A nanobody against a Flavobacterium sensor histidine kinase

The target was a sensor histidine kinase from Flavobacterium, possibly just one domain of it, and the binder was a nanobody of 113 residues.

Target sequence: NSRKIAHGLLPPVLDKFGLHAGVEELCLEFNSSKLMSVNYENHVSFDILDNDRHLHVFRILQELMNNSLRHGKATVISILFENDKDGKICYYSDNGIGFDLTKYKNQKGLGMKNIESRVAFLKGTIAMNSSINNGISVVFNF

Starting design: QVQLQESGGGLVQPGGSLRLSCAASGTIFKYGLTGWYRQAPGKERELVASIASNGSTKYAESVEGRFTISRDNVKNTLYLQMNSLKPEDTAMYYCRDFNRNSWGQGTQVTVSS

Structure prediction before any mutation:
Amino acid sequence: NSRKIAHGLLPPVLDKFGLHAGVEELCLEFNSSKLMSVNYENHVSFDILDNDRHLHVFRILQELMNNSLRHGKATVISILFENDKDGKICYYSDNGIGFDLTKYKNQKGLGMKNIESRVAFLKGTIAMNSSINNGISVVFNF
Amino acid sequence: QVQLQESGGGLVQPGGSLRLSCAASGTIFKYGLTGWYRQAPGKERELVASIASNGSTKYAESVEGRFTISRDNVKNTLYLQMNSLKPEDTAMYYCRDFNRNSWGQGTQVTVSS
């Protein structure tokens, strides 16, 4: 199953069943490692006809979760979708080691630029907060 | 906007107990990642305990076995029960909503004979 996803193709669960199901599958994969706990809550109804936009949301979460695992030493990730008065909002946080935001520009990799690009494509905004030993908090709307 | 207000700090002798409370607006303790941090004079702020929406908890090694994080979703309140307090637990304690990166103003805990 991981071979089909690892090649950068559309996630099959997302393609067939929409964003919520795709994120559930992603969270199950991360939870199976026993190195961390991913807590996912969804209060939003996603239209399957919007899968082109929803793929961007999926890829944002995938990149953030990989960062939390590989670089953040996080043991807990929280993902929450909520409705806001003007659209949909995603809260993403972890309890890892975080990073110094004042040095963010010097440590900004391709993953972070891609996240910003995808949020811009969605015509949303993104806010990120982190400091050493305070994990990461990301909020974006779409 | 989420507002967080800590209470329950004070002066206690070594070996004593305190229970900190954090009141919040909304339902942030039910659905989010929340926790307690502390900062002693001259030290960096450190995570003491966190609790996720599914009830999973994490503790700093220095407090494990002595401190217990819990929540009451009806009262929308987060708690930190602190037992067997030591002088090195002296610090300003902060409640945090990780998702919204919201912090309370803190409550002072002082452990001194």

Residues are numbered sequentially along each chain, not by an antibody scheme. All structures and binding changes described here were computed by a model, and none was measured.

The starting design lay across several target strands and their adjoining loops. In CDR1, Y31 rested against the target's H43, and L33 against V76 and D94. In CDR2, A52, S53 and N54 gathered around the target's N39, while K58 lay against T75. In CDR3, R96 hydrogen-bonded to the target's S137 and the backbone of N134, and the run from F98 to N101 reached across the strands to make a salt bridge with E82. Framework residues Y37 and W103 leaned on the target's N134.

Each variant was made from the baseline, meaning the best design up to that point, and compared with it. Every swap was in the binder.

1. The first variant combined G32N in CDR1 with N54Y in CDR2. G32 had only grazed the target's S78, whereas N54 had hydrogen-bonded to the target's N39 through both backbone and side chain. The model estimated that the pair greatly diminished binding, and the baseline stood. The variant could not be placed reliably on the target. Tyrosine probably could not reproduce the short amide's fit with N39, but the effects of the swaps could not be separated.

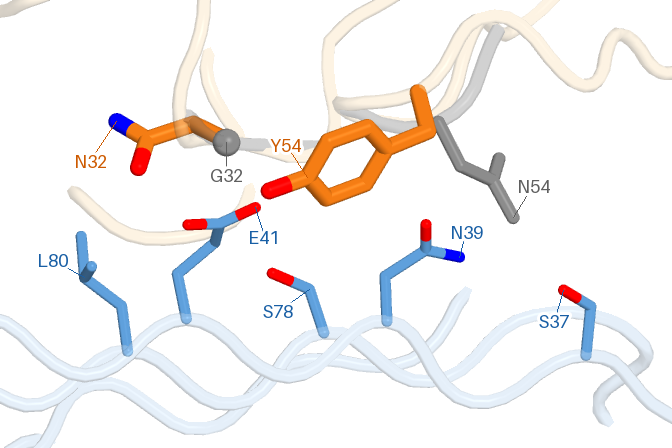
G32N and N54Y are laid onto the earlier design's pose near target S37, N39, E41, S78 and L80, with old side chains gray, new ones orange and target residues blue. Each close-up shows one of several predicted models, with close polar atoms joined by dashes; only those that persist from model to model count as bonds in the text.

2. Y31F in CDR1 was paired with F98D in CDR3. Y31 had rested on the target's H43, and F98 had lain against D94 and N95 while its backbone bonded to S137. Predicted binding fell sharply, and neither swap was kept. No dependable binding geometry emerged. Y31F removed only a hydroxyl, while F98D put a carboxylate near the target's acidic D94, making it the likelier, though unproven, cause.

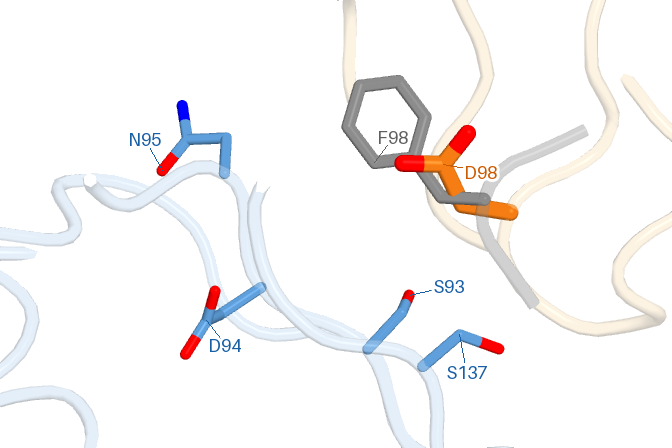
F98D is shown with target S93, D94, N95 and S137.

3. S53P and N54R changed adjacent CDR2 residues, both of which had hydrogen-bonded to the target's N39. Binding after these swaps was predicted to be much reduced, so the baseline was retained. The model found no convincing arrangement for the complex. Proline lacks serine's hydroxyl and constrains the backbone, and arginine is far longer than asparagine, so either might have disturbed the bonding around N39.

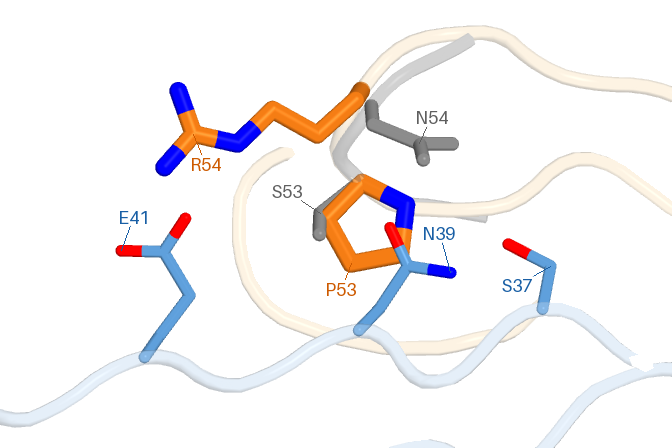
S53P and N54R are laid onto the earlier design's pose beside target S37, N39 and E41.

4. S53L altered only the CDR2 serine that had hydrogen-bonded to the target's N39. Following this swap, the modelled complex showed severely impaired binding, and the variant was set aside. Its position on the target was uncertain. Leucine adds bulk and has no side-chain hydrogen-bonding group, which suggested that this site needed something small and polar.

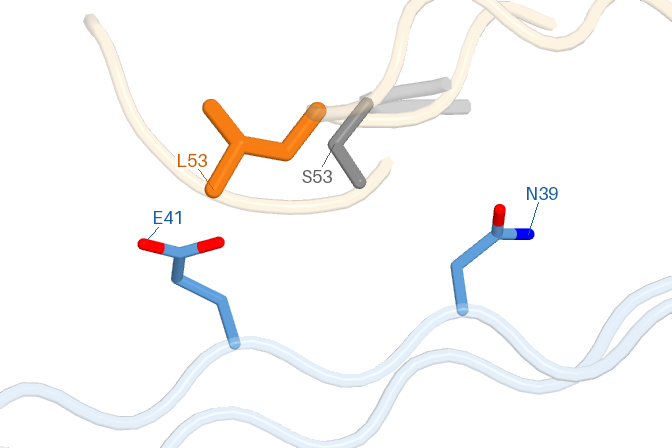
S53L is shown near target N39 and E41.

5. L33F in CDR1 was combined with N54R in CDR2. L33 had sat against the target's V76 and D94, and N54 had bonded to N39. The model estimated a large loss of binding, and the baseline stayed. It could not settle on a docked structure. Phenylalanine might have crowded the space that leucine filled, or arginine might have broken the N39 pairing, and nothing distinguished these possibilities.

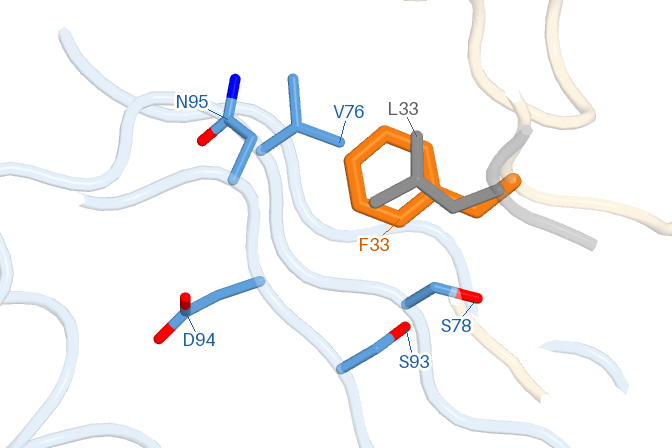
L33F is shown among target V76, S78, S93, D94 and N95.

6. G32T added a small branched side chain in CDR1, where glycine had made only slight contact with the target's S78. The swap appeared to help predicted binding, and the variant became the baseline. T32 brushed the target's L80 as well as S78, while the binder's W103 lost its contact with N134. Threonine may have filled a little empty space or steadied the loop, though such light contacts did not fully explain the gain.

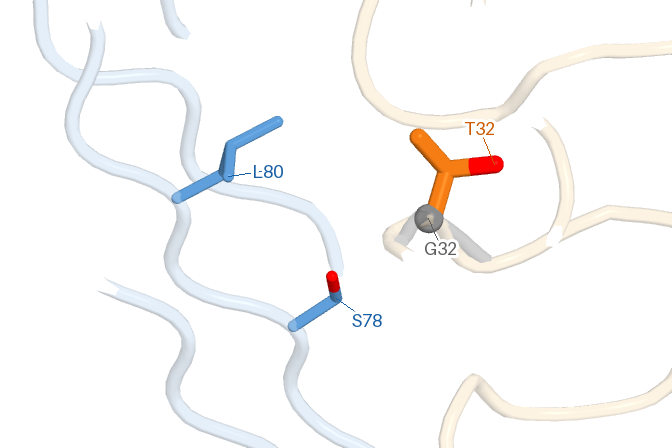
G32T is shown beside target S78 and L80.

7. L33W in CDR1 came together with N101D in CDR3. L33 had contacted the target's V76 and D94, and N101 had lain against N129 and S137. Computed binding after these swaps was far weaker, and the G32T baseline remained. No trustworthy complex was obtained. Tryptophan might have been too large for the leucine site, although the new charge at position 101 could also have been responsible.

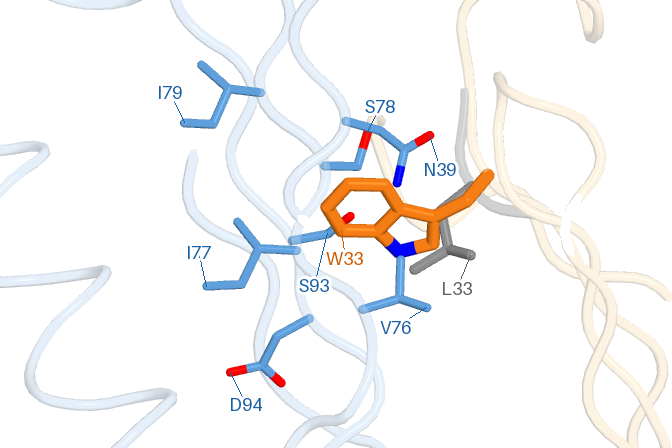
L33W is laid onto the earlier design's pose near target N39, V76, S78, S93 and D94.

8. K58L replaced a CDR2 lysine that, in this baseline, only skimmed the target's T75 and N95. Following the swap, the complex showed essentially unchanged predicted binding, and leucine was not adopted. L58 touched the same residues just as lightly, and the binder's L33 lost its contact with D94. The lysine's positive charge apparently contributed little here.

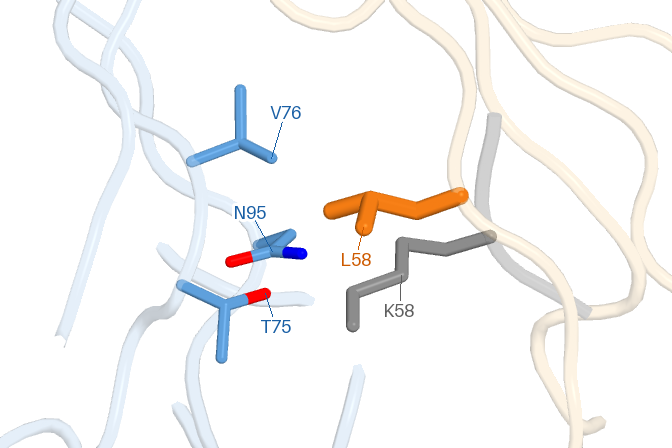
K58L is shown near target T75, V76 and N95.

9. K58N in CDR2 was joined by R100Y in CDR3. K58 had lightly touched the target's T75 and N95, while R100 had formed a salt bridge with E82 and lain against Y91. The model estimated that the combination strongly diminished binding, and it was dropped. The binder had no well-defined placement. Since position 58 had just tolerated leucine, suspicion fell on R100Y, because tyrosine cannot supply the positive charge that complemented E82.

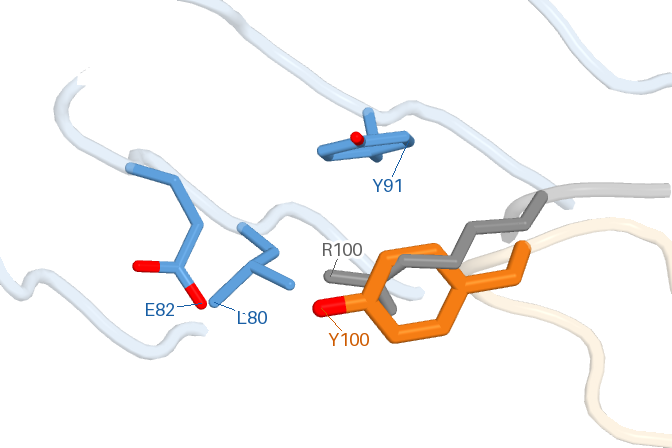
R100Y is shown with target L80, E82 and Y91.

10. Y31G removed the CDR1 ring that rested against the target's E41 and H43 in the baseline. This appeared to hurt predicted binding badly, and tyrosine was kept. G31 made only glancing contact with the target's E41, S78 and L80, and the binder's N99 lost its hydrogen bond to S93. The ring probably supplied useful contact area, and a flexible glycine may also have unsettled the neighboring loops.

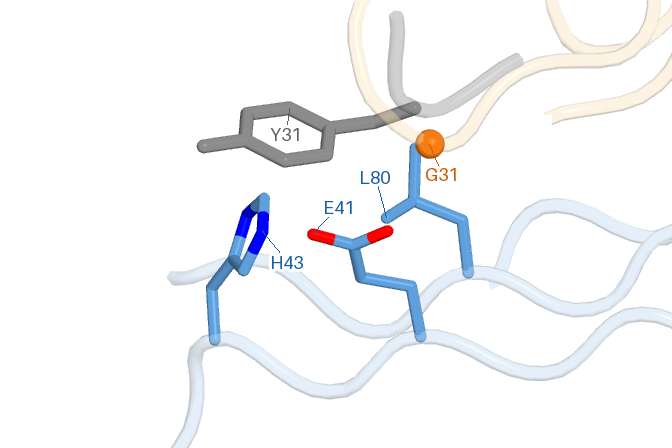
Y31G is shown near target E41, H43 and L80.

11. N54Y was now tested alone, replacing the CDR2 asparagine that nestled against and hydrogen-bonded to the target's N39. Binding after this swap was predicted to be greatly reduced, leaving the baseline in place. Again the binder could not be positioned with any certainty. This time the loss belonged to position 54 itself. A compact amide, able both to donate and to accept hydrogen bonds, probably suited N39 in a way that a bulky ring could not.

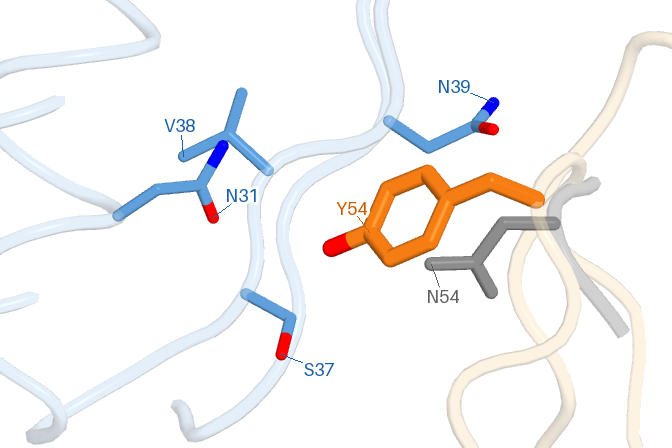
N54Y is shown with target N31, S37, V38 and N39.

12. S56T and K58N were made together in CDR2. S56 had had no lasting contact with the target, and K58 had skimmed T75 and N95. Following these swaps, the modelled complex showed improved binding, and both joined G32T in the baseline. T56 lightly touched the target's S37, N58 brushed V76 as well as T75 and N95, and the binder's W103 regained its contact with N134. Compact polar side chains may have fitted this edge better, but neither swap could be credited alone. The result also strengthened the case against R100Y in variant 9.

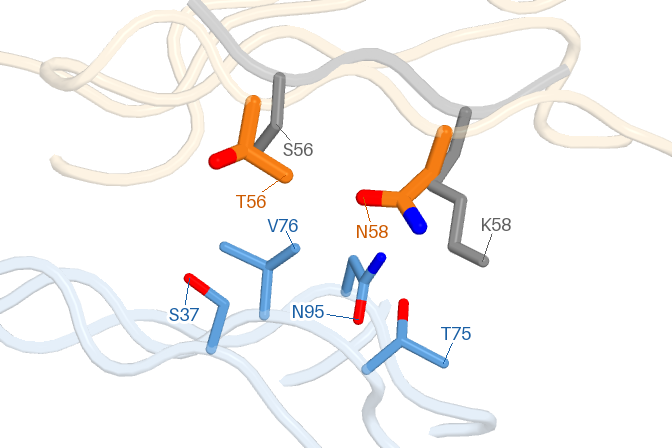
S56T and K58N are shown near target S37, T75, V76 and N95.

13. F98D was tested by itself in CDR3, where phenylalanine lay against the target's N95 and bonded to S137 through its backbone. The model estimated that the swap greatly diminished binding, and it was not kept. D98 made backbone hydrogen bonds to the target's S93 and S137 but lost the N95 contact. The binder's L33 and N99 gained interactions with S93, and N101 a hydrogen bond to N129, while A52 left N39. The added bonds probably could not repay the loss of the ring and the cost of placing a carboxylate near the target's D94.

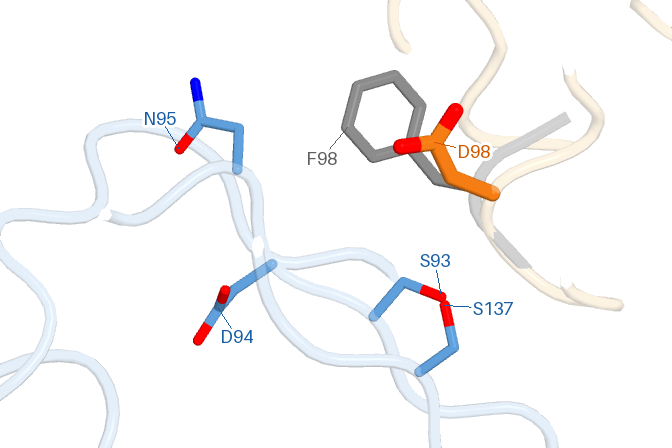
F98D is shown among target S93, D94, N95 and S137.

14. N99R lengthened a CDR3 residue that had hydrogen-bonded to the target's S78 and S93 and rested against Y91. Predicted binding suffered heavily, and the baseline was unchanged. The model offered no credible docking. Arginine was probably too long for a site where a short side chain reached both serines.

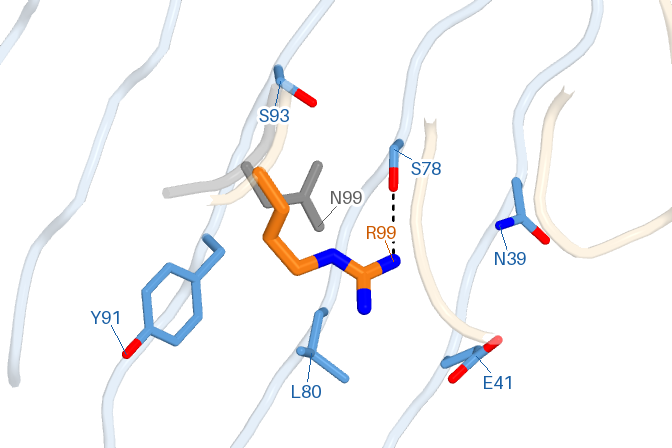
N99R is shown with target N39, E41, S78, L80, Y91 and S93.

15. N99D exchanged the same asparagine, the partner of the target's S78, S93 and Y91, for an acid of nearly identical shape. Computed binding after the swap was much reduced, so asparagine stayed. D99 kept the hydrogen bonds to both serines and the contact with Y91, so the contacts did not explain the loss. One possibility was the cost of stripping water from a charged group. Together with N99R, this pointed to a preference for a short, neutral side chain.

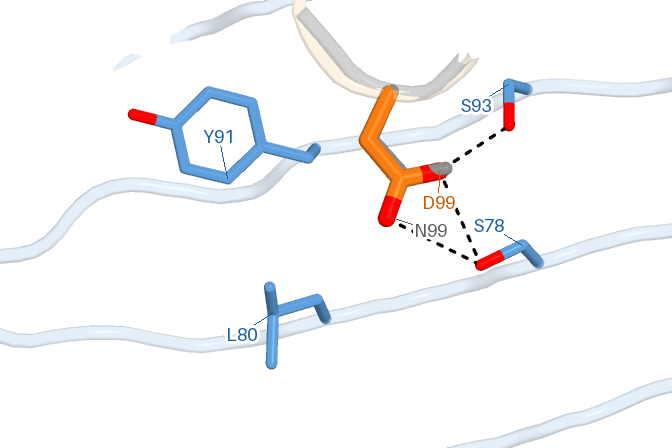
N99D is shown with target S78, L80, Y91 and S93.

16. N58D made the same amide-to-acid change in CDR2, where N58 brushed the target's T75, V76 and N95. Following the swap, the complex showed about the same predicted binding, and N58 was retained. D58 formed a hydrogen bond to T75, while the binder's A52 lost its contact with N39. As with leucine earlier, the position seemed permissive, perhaps because it lay at the margin of the interface.

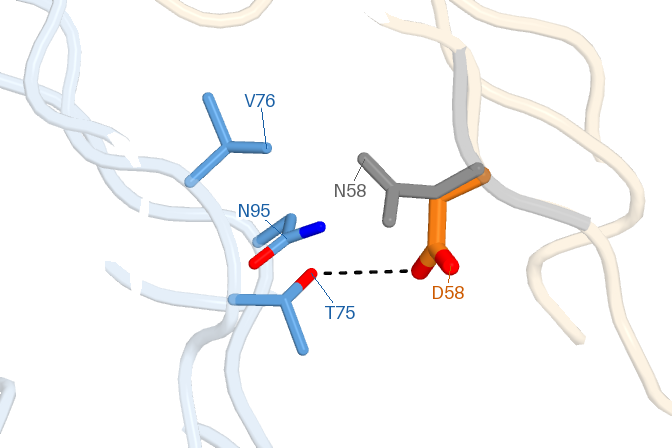
N58D is shown near target T75, V76 and N95.

17. S50D replaced a CDR2 serine that had only just reached the target's N95. The model estimated that the swap boosted binding, and it entered the baseline. D50 hydrogen-bonded to N95, although contacts were lost between the binder's L33 and the target's S78, between A52 and N39, and between W103 and N134. Aspartate's slightly longer reach and strong accepting oxygens probably suited the amide of N95 well enough to outweigh those losses.

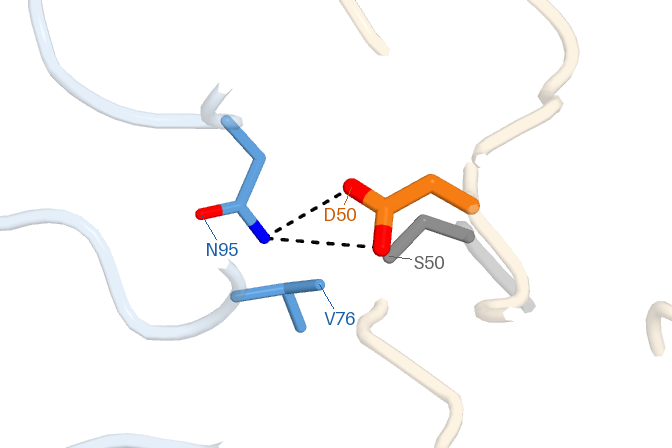
S50D is shown beside target V76 and N95.

The best design overall was this last variant, carrying G32T, S50D, S56T and K58N. It was predicted to bind far better than the starting design, and its interface was modelled with confidence.

Final design: QVQLQESGGGLVQPGGSLRLSCAASGTIFKYTLTGWYRQAPGKERELVADIASNGTTNYAESVEGRFTISRDNVKNTLYLQMNSLKPEDTAMYYCRDFNRNSWGQGTQVTVSS

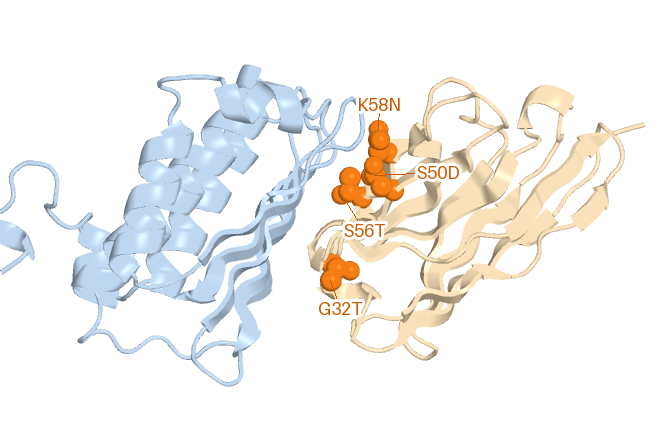
The whole final complex is shown with the target pale blue, the binder pale orange and the side chains that differ from the start as orange spheres.

The predictions favored a binder that preserved its close polar fit to the target's strands. That meant small hydrogen-bonding residues, S53 and N54, at the target's N39, and the neutral amide of N99 at S78 and S93. They also favored aromatic rings at binder position 31, against E41 and H43, and at position 98, against N95. The R100 salt bridge to E82 and the fit of L33 against V76 and D94 looked worth keeping, although both were changed only in paired swaps. R96, N101 and Y37 held their contacts around the target's N129, N134 and S137, but were never tested individually.

Predicted gains came from modest changes where contact had been slight or absent: threonine at binder position 32 near S78 and L80, aspartate at 50 facing N95, and threonine at 56 together with asparagine at 58. The predictions argued against bulky replacements at 53, 54 and 99, against stripping the ring from 31, and against acids at 98 or 99. An added hydrogen bond was no guarantee of better predicted binding, since aspartate gained one at 50, 58 and 98 and helped only at 50.